# An antibody Fv against RadC, one side chain after another

## The starting interface

The starting design was an antibody Fv, modelled across a helix and the neighbouring loops of the DNA repair protein RadC from Negativicutes. Everything said here about structures and binding came from computation, with nothing measured.

The target: MKYVQRYDIRLVRDGRIAVDATPIIRTPQDTLPVLEPELSELAYERFIALALSTKNHVIAVLPVSSGSLNASIVHPRELFQRAILANCASLILAHNHPSGDPAPSPEDLALTRKLIDAGLLLDIPVLDHIVLGYGRYVSFKERGLL

The starting design: VH: QVQLKESGPGLVAPSQSLSITCTVSGFSLTDYSVNWVRQPPGKGLEWLGMILADGDTHYNSALKSRLSISKDNSKSQVFLKMNSLHTDDTARYYCARSYGRPLRYWGQGTTLTVSS VL: DIQMTQSPASLSASVGETVTITCRASGNIDVYLAWYQQKQGKSPQLLVYYVRFLKDGVPSRFSGSGSGTQYSLKINSLQPEDFGSYYCQHSRTHPRTFGGGTKLEIK

Computed backbone of the complex, before any changes:
Amino acid sequence: MKYVQRYDIRLVRDGRIAVDATPIIRTPQDTLPVLEPELSELAYERFIALALSTKNHVIAVLPVSSGSLNASIVHPRELFQRAILANCASLILAHNHPSGDPAPSPEDLALTRKLIDAGLLLDIPVLDHIVLGYGRYVSFKERGLL
Amino acid sequence: QVQLKESGPGLVAPSQSLSITCTVSGFSLTDYSVNWVRQPPGKGLEWLGMILADGDTHYNSALKSRLSISKDNSKSQVFLKMNSLHTDDTARYYCARSYGRPLRYWGQGTTLTVSS
Amino acid sequence: DIQMTQSPASLSASVGETVTITCRASGNIDVYLAWYQQKQGKSPQLLVYYVRFLKDGVPSRFSGSGSGTQYSLKINSLQPEDFGSYYCQHSRTHPRTFGGGTKLEIK
Repeated sequence: MKYVQRYDIRLVRDGRIAVDATPIIRTPQDTLPVLEPELSELAYERFIALALSTKNHVIAVLPVSSGSLNASIVHPRELFQRAILANCASLILAHNHPSGDPAPSPEDLALTRKLIDAGLLLDIPVLDHIVLGYGRYVSFKERGLL
Repeated sequence: QVQLKESGPGLVAPSQSLSITCTVSGFSLTDYSVNWVRQPPGKGLEWLGMILADGDTHYNSALKSRLSISKDNSKSQVFLKMNSLHTDDTARYYCARSYGRPLRYWGQGTTLTVSS
Repeated sequence: DIQMTQSPASLSASVGETVTITCRASGNIDVYLAWYQQKQGKSPQLLVYYVRFLKDGVPSRFSGSGSGTQYSLKINSLQPEDFGSYYCQHSRTHPRTFGGGTKLEIK
């Protein structure tokens, strides 16, 4: 008897995030019920993405990295394999600055451009990038940085 | 189930020191901040301070010289200590856990009476 | 430090009325404003956060609004269970101060 291997692929749920209502993203402020619990008051940087449906519902939070951010740590392959498996229509990127200053660094700008370009190629657009600081946040979209 | 329970001495004389313990369950103190809030009889809420998951503390500016917040992560306990008690410190004392900054989970509170 | 000025200090209203409670911050608190409800003899409970998001189980007759330094909590069609005290709190910076409170009494 001979066999051919059969494989399947799926996301593994590693937890859940408590929300009071399904988040629907119309403005950057709508991301805060999900982003603040995940990113606020951390002593280190964390990068996540919100997977959105065609109706802008948050369908998953996709952890990507922890620790210092740079292009070598946050790779399009890692983000978009998660996004494809989540079957999302679009993404919102987010990370925090432990310094408290949410102003995007040159590294943040370069990384965001790279991820936007990959999203356009895959037809999973990156709609925004949110940076959380101390008592403030920055939306790339609101600042014209996309 | 997230729970917080305050325990303290109930009655203390003026000029003495106070220690109130918040015992938590359903979460780890290494993951969440805990806040202290008090309410004098018939009056409003007063934020006293907080201890962050990493152990950093922040205090009410008017009370900072008399307050100390600490925790024991392994015992799931947060401690509020206050020196030089006045009768004005008579209040119900609450501990509360943050989730994304709002205070989502509150203890029942414990009453402290400062009286001779 | 940012101080929160809440008004009115007390308010009487009938069931079915619409009431508005206001908070003014002494400095910009952006979106970091929450409202708490406290019924007599009970612990405070989160009602509204980040200005306008309702905690799960809070009826849609409650709504929050405002920006910068001026914020409001509106209660449409007041119900008997809505009486009690209401507090705003900012959490933008430390200290995370509360407003002075509003006692809402049903006529």

Numbering runs sequentially along each chain, not by an antibody scheme, and binder residues are marked heavy or light.

Let's walk across the interface. Light CDR2 lay along the target helix, with light Tyr50 and Phe53 against target Pro33 and light Arg52 paired with target Asp30. Heavy Arg104, heavy Arg101 and light Arg96 formed salt bridges with target Asp20, Glu36 and Glu41, respectively. Heavy Tyr99 rested on target Ala18 and Pro37, while light CDR3 met the target loop carrying Tyr134 and Gly135.

Each mutant was built on the best design so far, the incumbent, and judged against it.

## Heavy CDR3 at target Glu36

The first swap, heavy Arg101Lys, resulted in a predicted improvement in binding. Arginine had lain against target Glu36 and formed a salt bridge with it. Lysine kept the bridge and leaned on target Tyr134. Nearby, light Tyr32 reached target Arg136, while target Tyr134 lost its contact with light Thr93 and a backbone hydrogen bond with light His94. Perhaps the slimmer cation fitted this spot more easily. This mutant became the incumbent.

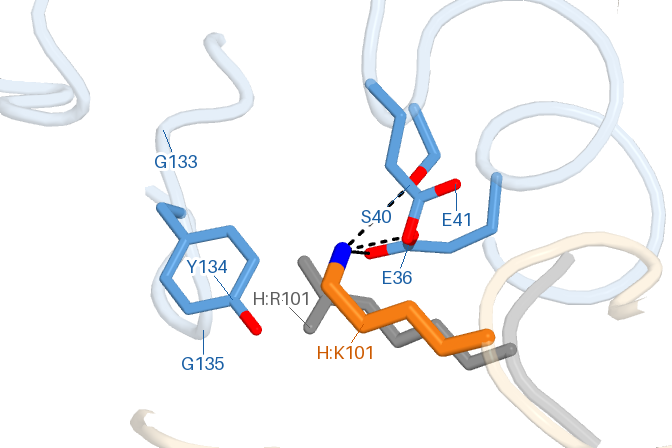
Heavy Arg101Lys near target Glu36, Ser40, Glu41 and Tyr134, with the old side chain gray, the new one orange and target residues blue. Dashes in these pictures mark polar contacts in a single prediction; the text follows the consensus of the predictions, so the two can differ.

## Light CDR2 along the helix

Light Phe53Ile seemed to diminish predicted affinity sharply. The phenyl ring had covered target Gln29, Asp30 and Pro33, and with isoleucine the Fv could not be placed reliably. Both side chains are hydrophobic, so the flat shape of the ring may have mattered.

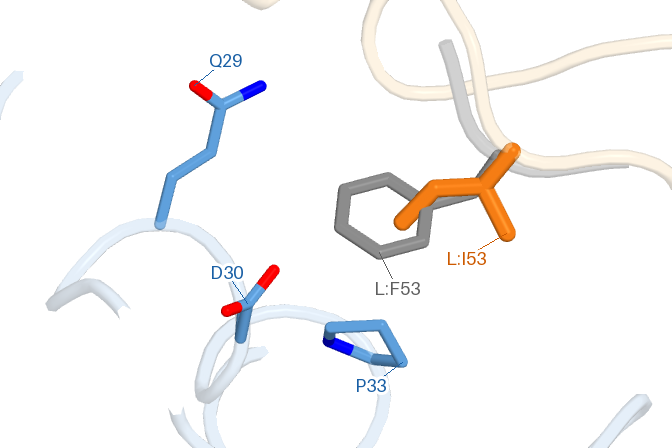
Light Phe53Ile beside target Gln29, Asp30 and Pro33.

Next, light Val51Lys: modelled binding deteriorated greatly versus the incumbent. Valine had only grazed target Gln29, yet the mutant had no dependable binding position. So faint a contact did not explain the loss, though a long, charged side chain might have disturbed the loop.

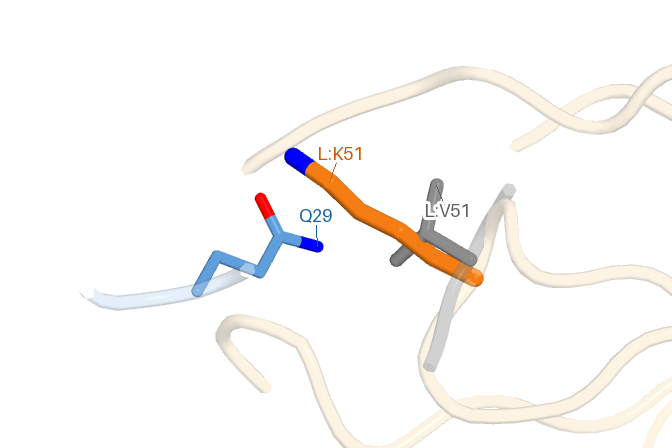
Light Val51Lys near target Gln29, with the mutant laid onto the earlier design's pose.

Checked together in silico, heavy Tyr99Phe and light Arg52Tyr looked like a downgrade. Without its hydroxyl, heavy residue 99 lost its hydrogen bond to the backbone of target Ala18 and its packing there, though it stayed on target Pro37. Light Arg52 had offered a hydrogen bond to target Gln29 and a salt bridge to target Asp30. Tyrosine instead lay against the former and hydrogen-bonded to the latter. Either swap, or both, could have been responsible.

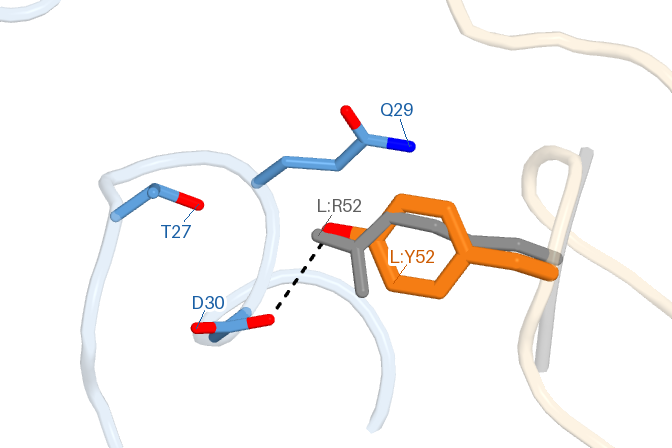
Light Arg52Tyr with target Thr27, Gln29 and Asp30.

The binder with light Arg52Trp alone was a weaker predicted hit than the incumbent. Tryptophan rested on target Gln29 but made neither of arginine's polar contacts. Its neighbours, light Val31, Tyr50 and Phe53, also lost contacts with that glutamine, suggesting that the bulky ring had unsettled the surrounding patch.

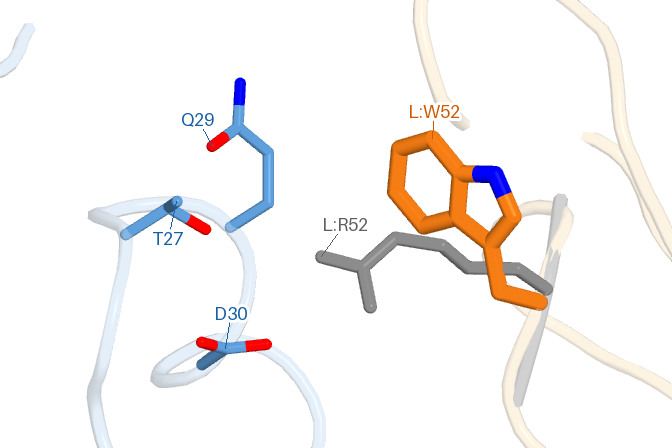
Light Arg52Trp with target Thr27, Gln29 and Asp30.

## Light CDR3 at target Glu41

Given light Arg96Lys, the model expected essentially unaltered binding. Lysine preserved the salt bridge to target Glu41 and dropped arginine's hydrogen bond to target Tyr134, which apparently had contributed little. The incumbent kept its arginine.

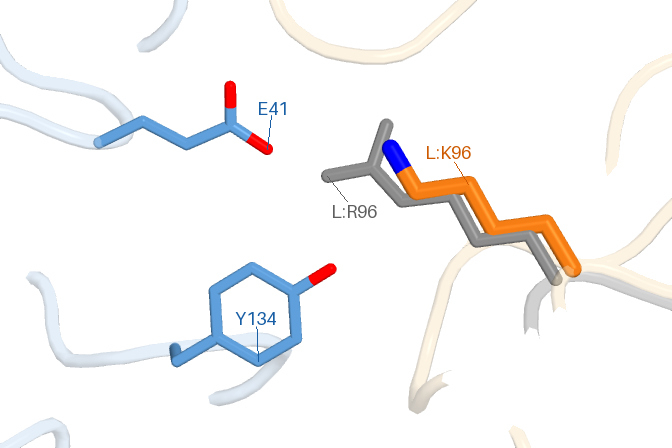
Light Arg96Lys beside target Glu41 and Tyr134.

## Around target Gln29 and Asp30

When the binder took on light Phe53His, the result was weaker computed binding. Histidine stayed on target Pro33 but lost phenylalanine's contacts with target Gln29 and Asp30. Recall that isoleucine had also fared badly here. Together, the two mutants suggested a need for a ring that was both broad and nonpolar.

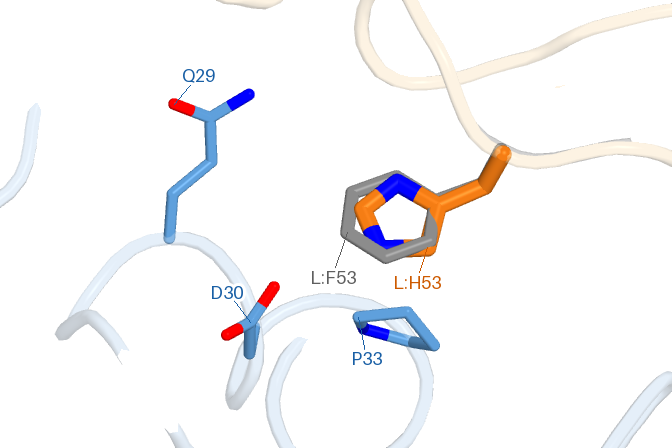
Light Phe53His beside target Gln29, Asp30 and Pro33.

Light Arg52Asn seemed to leave predicted affinity about intact. Asparagine merely brushed target Gln29, giving up both the hydrogen bond there and the salt bridge to target Asp30. So the bridge looked dispensable, and tryptophan's earlier trouble had more likely come from bulk than from lost charge. The incumbent stayed.

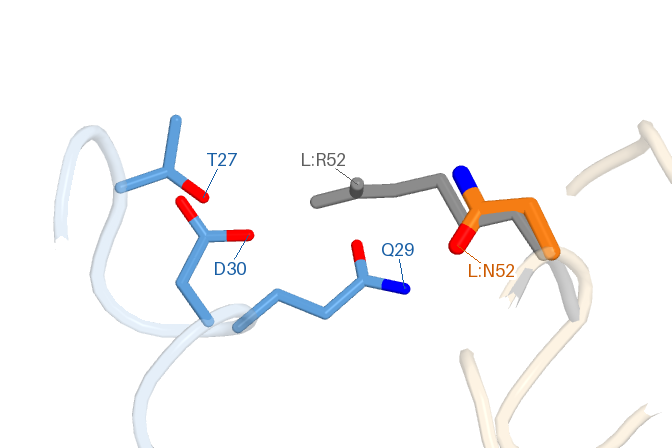
Light Arg52Asn with target Thr27, Gln29 and Asp30.

## The light chain at the target's Tyr134 loop

Then came light His94Arg: modelled binding improved over the incumbent. Histidine had packed against target Tyr134 and hydrogen-bonded to it. Arginine did both and also formed a salt bridge with target Glu41, while light Arg96 lost its own bridge to that residue. The glutamate had thus changed partners, and the gain may have reflected a better-placed charge. The swap was carried forward alongside heavy Lys101.

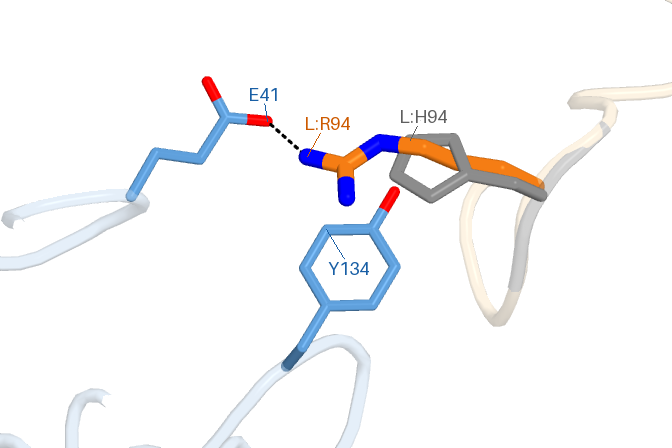
Light His94Arg beside target Glu41 and Tyr134.

Checked in silico, light Asp30Ser looked like a wash. The aspartate had scarcely reached target Tyr137, and the serine scarcely reached target Gly135. Removing a charge at this fringe position apparently mattered little, and the swap was not kept.

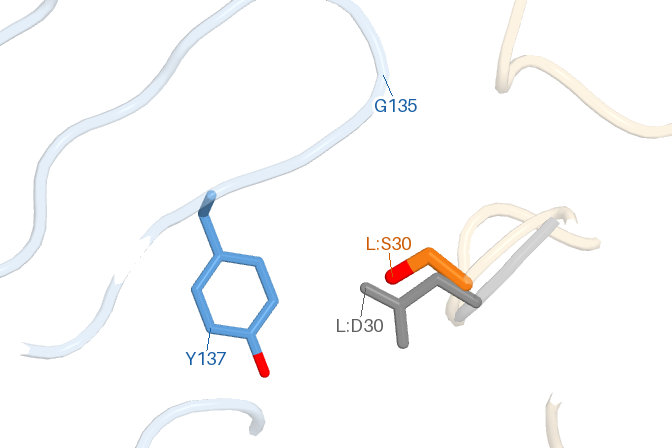
Light Asp30Ser near target Gly135 and Tyr137.

## The heavy chain around target Ser40 and Glu41

The binder with heavy Gly100Tyr was predicted to be a far weaker hit than the incumbent. Glycine had skimmed target Glu36, Pro37 and Ser40, and with tyrosine no trustworthy arrangement emerged. There may have been no room for a ring, or the loop may have needed a backbone shape that glycine adopts easily.

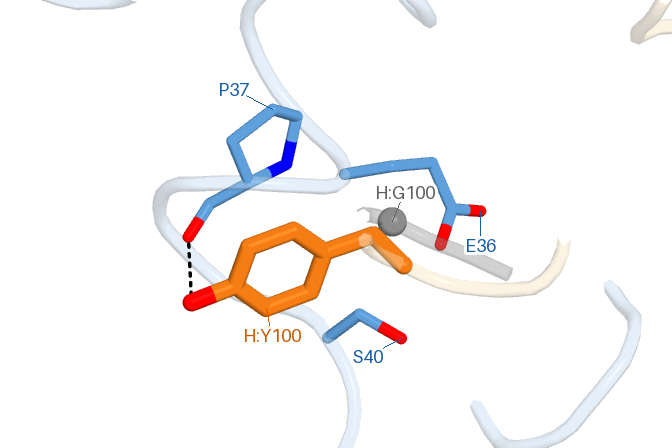
Heavy Gly100Tyr near target Glu36, Pro37 and Ser40.

Given heavy Ser33Thr and heavy Lys101Asp together, the model expected greatly diminished binding. Lysine had formed a salt bridge with target Glu36, hydrogen-bonded to target Ser40 and leaned on target Tyr134. Aspartate lost all that and put a negative charge near target Glu36 and Glu41. Threonine did turn serine's faint touch on target Glu41 into a hydrogen bond, and light Arg96 regained its bridge there. Charge repulsion was the likeliest cause of the loss, although neither swap was tested alone.

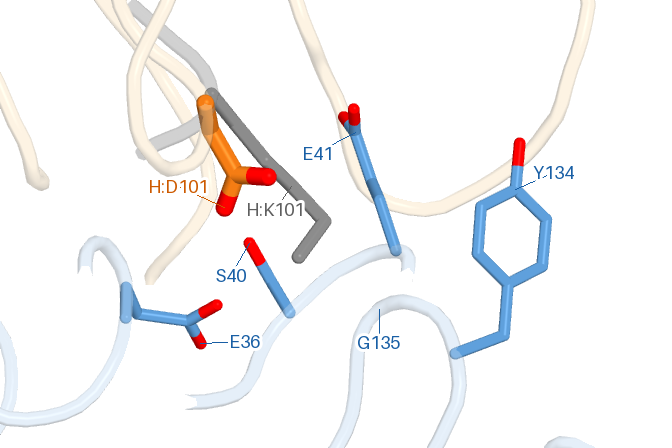
Heavy Lys101Asp among target Glu36, Ser40, Glu41 and Tyr134.

When the binder took on heavy Lys101Leu and light Arg92His, the result was an improvement in predicted binding. Leucine gave up lysine's salt bridge and hydrogen bond, and nestled against target Ser40, Glu41 and Tyr134. Histidine kept arginine's hydrogen bond to the backbone of target Gly135 and its packing against target Arg136, but removed the close pairing of positive charges. Light Arg94 lost its hydrogen bond to target Tyr134.

Better packing, relief of repulsion or both could have explained the gain. Either way, heavy position 101 did not have to be positive, even beside glutamates, whose carbon stems also offer nonpolar surface. Both swaps entered the incumbent.

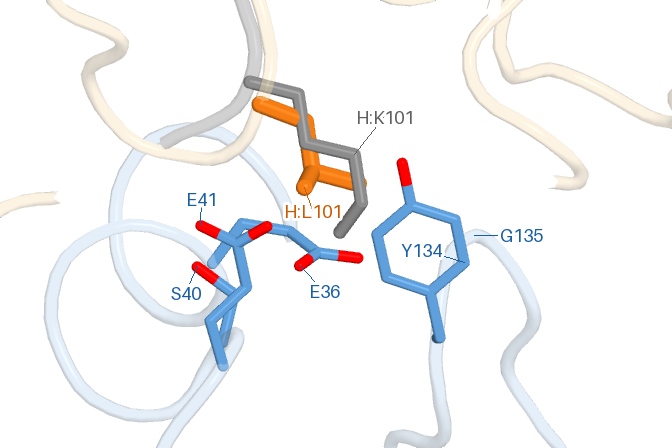
Heavy Lys101Leu among target Glu36, Ser40, Glu41 and Tyr134.

Heavy Met50His seemed to leave computed affinity much as it was. Methionine had only just reached target Glu41. Histidine settled against target Tyr134, while light Arg94 lost its salt bridge to target Glu41. Gain and loss may have cancelled, and the incumbent kept its methionine.

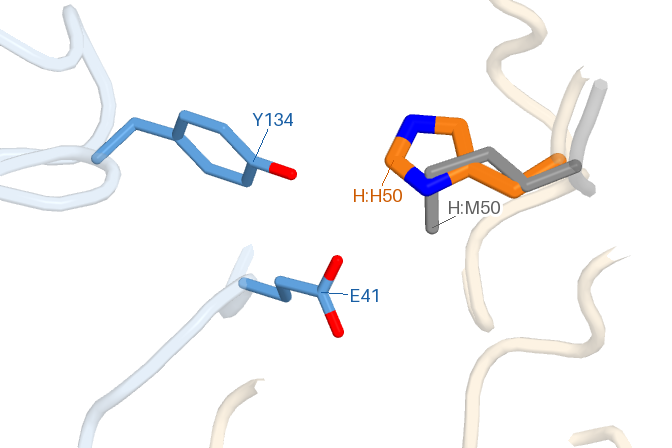
Heavy Met50His near target Glu41 and Tyr134.

## The whole interface

The best design overall was: VH: QVQLKESGPGLVAPSQSLSITCTVSGFSLTDYSVNWVRQPPGKGLEWLGMILADGDTHYNSALKSRLSISKDNSKSQVFLKMNSLHTDDTARYYCARSYGLPLRYWGQGTTLTVSS VL: DIQMTQSPASLSASVGETVTITCRASGNIDVYLAWYQQKQGKSPQLLVYYVRFLKDGVPSRFSGSGSGTQYSLKINSLQPEDFGSYYCQHSHTRPRTFGGGTKLEIK

It differed from the start by heavy Arg101Leu, reached by way of lysine, plus light Arg92His and light His94Arg. Its predicted binding was far better than the starting design's, and its interface was modelled with confidence.

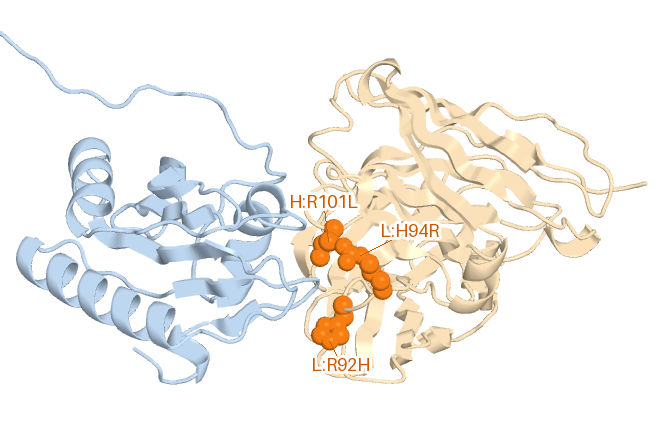
The whole final complex, with the target pale blue, the binder pale orange and side chains that differ from the start as orange spheres.

So what did this target want from a binder? Along the helix, the predictions favored a broad, nonpolar ring at light 53, covering target Gln29, Asp30 and Pro33. At target Glu41 and Tyr134, they favored arginine at light 94, while either arginine or lysine served at light 96. Lysine beat arginine at heavy 101, and leucine there did better still when combined with histidine at light 92, next to target Arg136.

Other contacts appeared in both the starting and final models, though their worth was never tested individually. Heavy Tyr99 held target Ala18 and Pro37, light Tyr32 and Tyr50 met target Glu36, and heavy Arg104 joined light Tyr49 and Asp56 around target Asp20.

The predictions argued against tyrosine in place of heavy Gly100, lysine in place of light Val51, isoleucine or histidine at light 53, bulky rings at light 52 and, probably, an acid at heavy 101. Overall, they favored side chains that fitted the available space and kept like charges apart, more than the preservation of every salt bridge.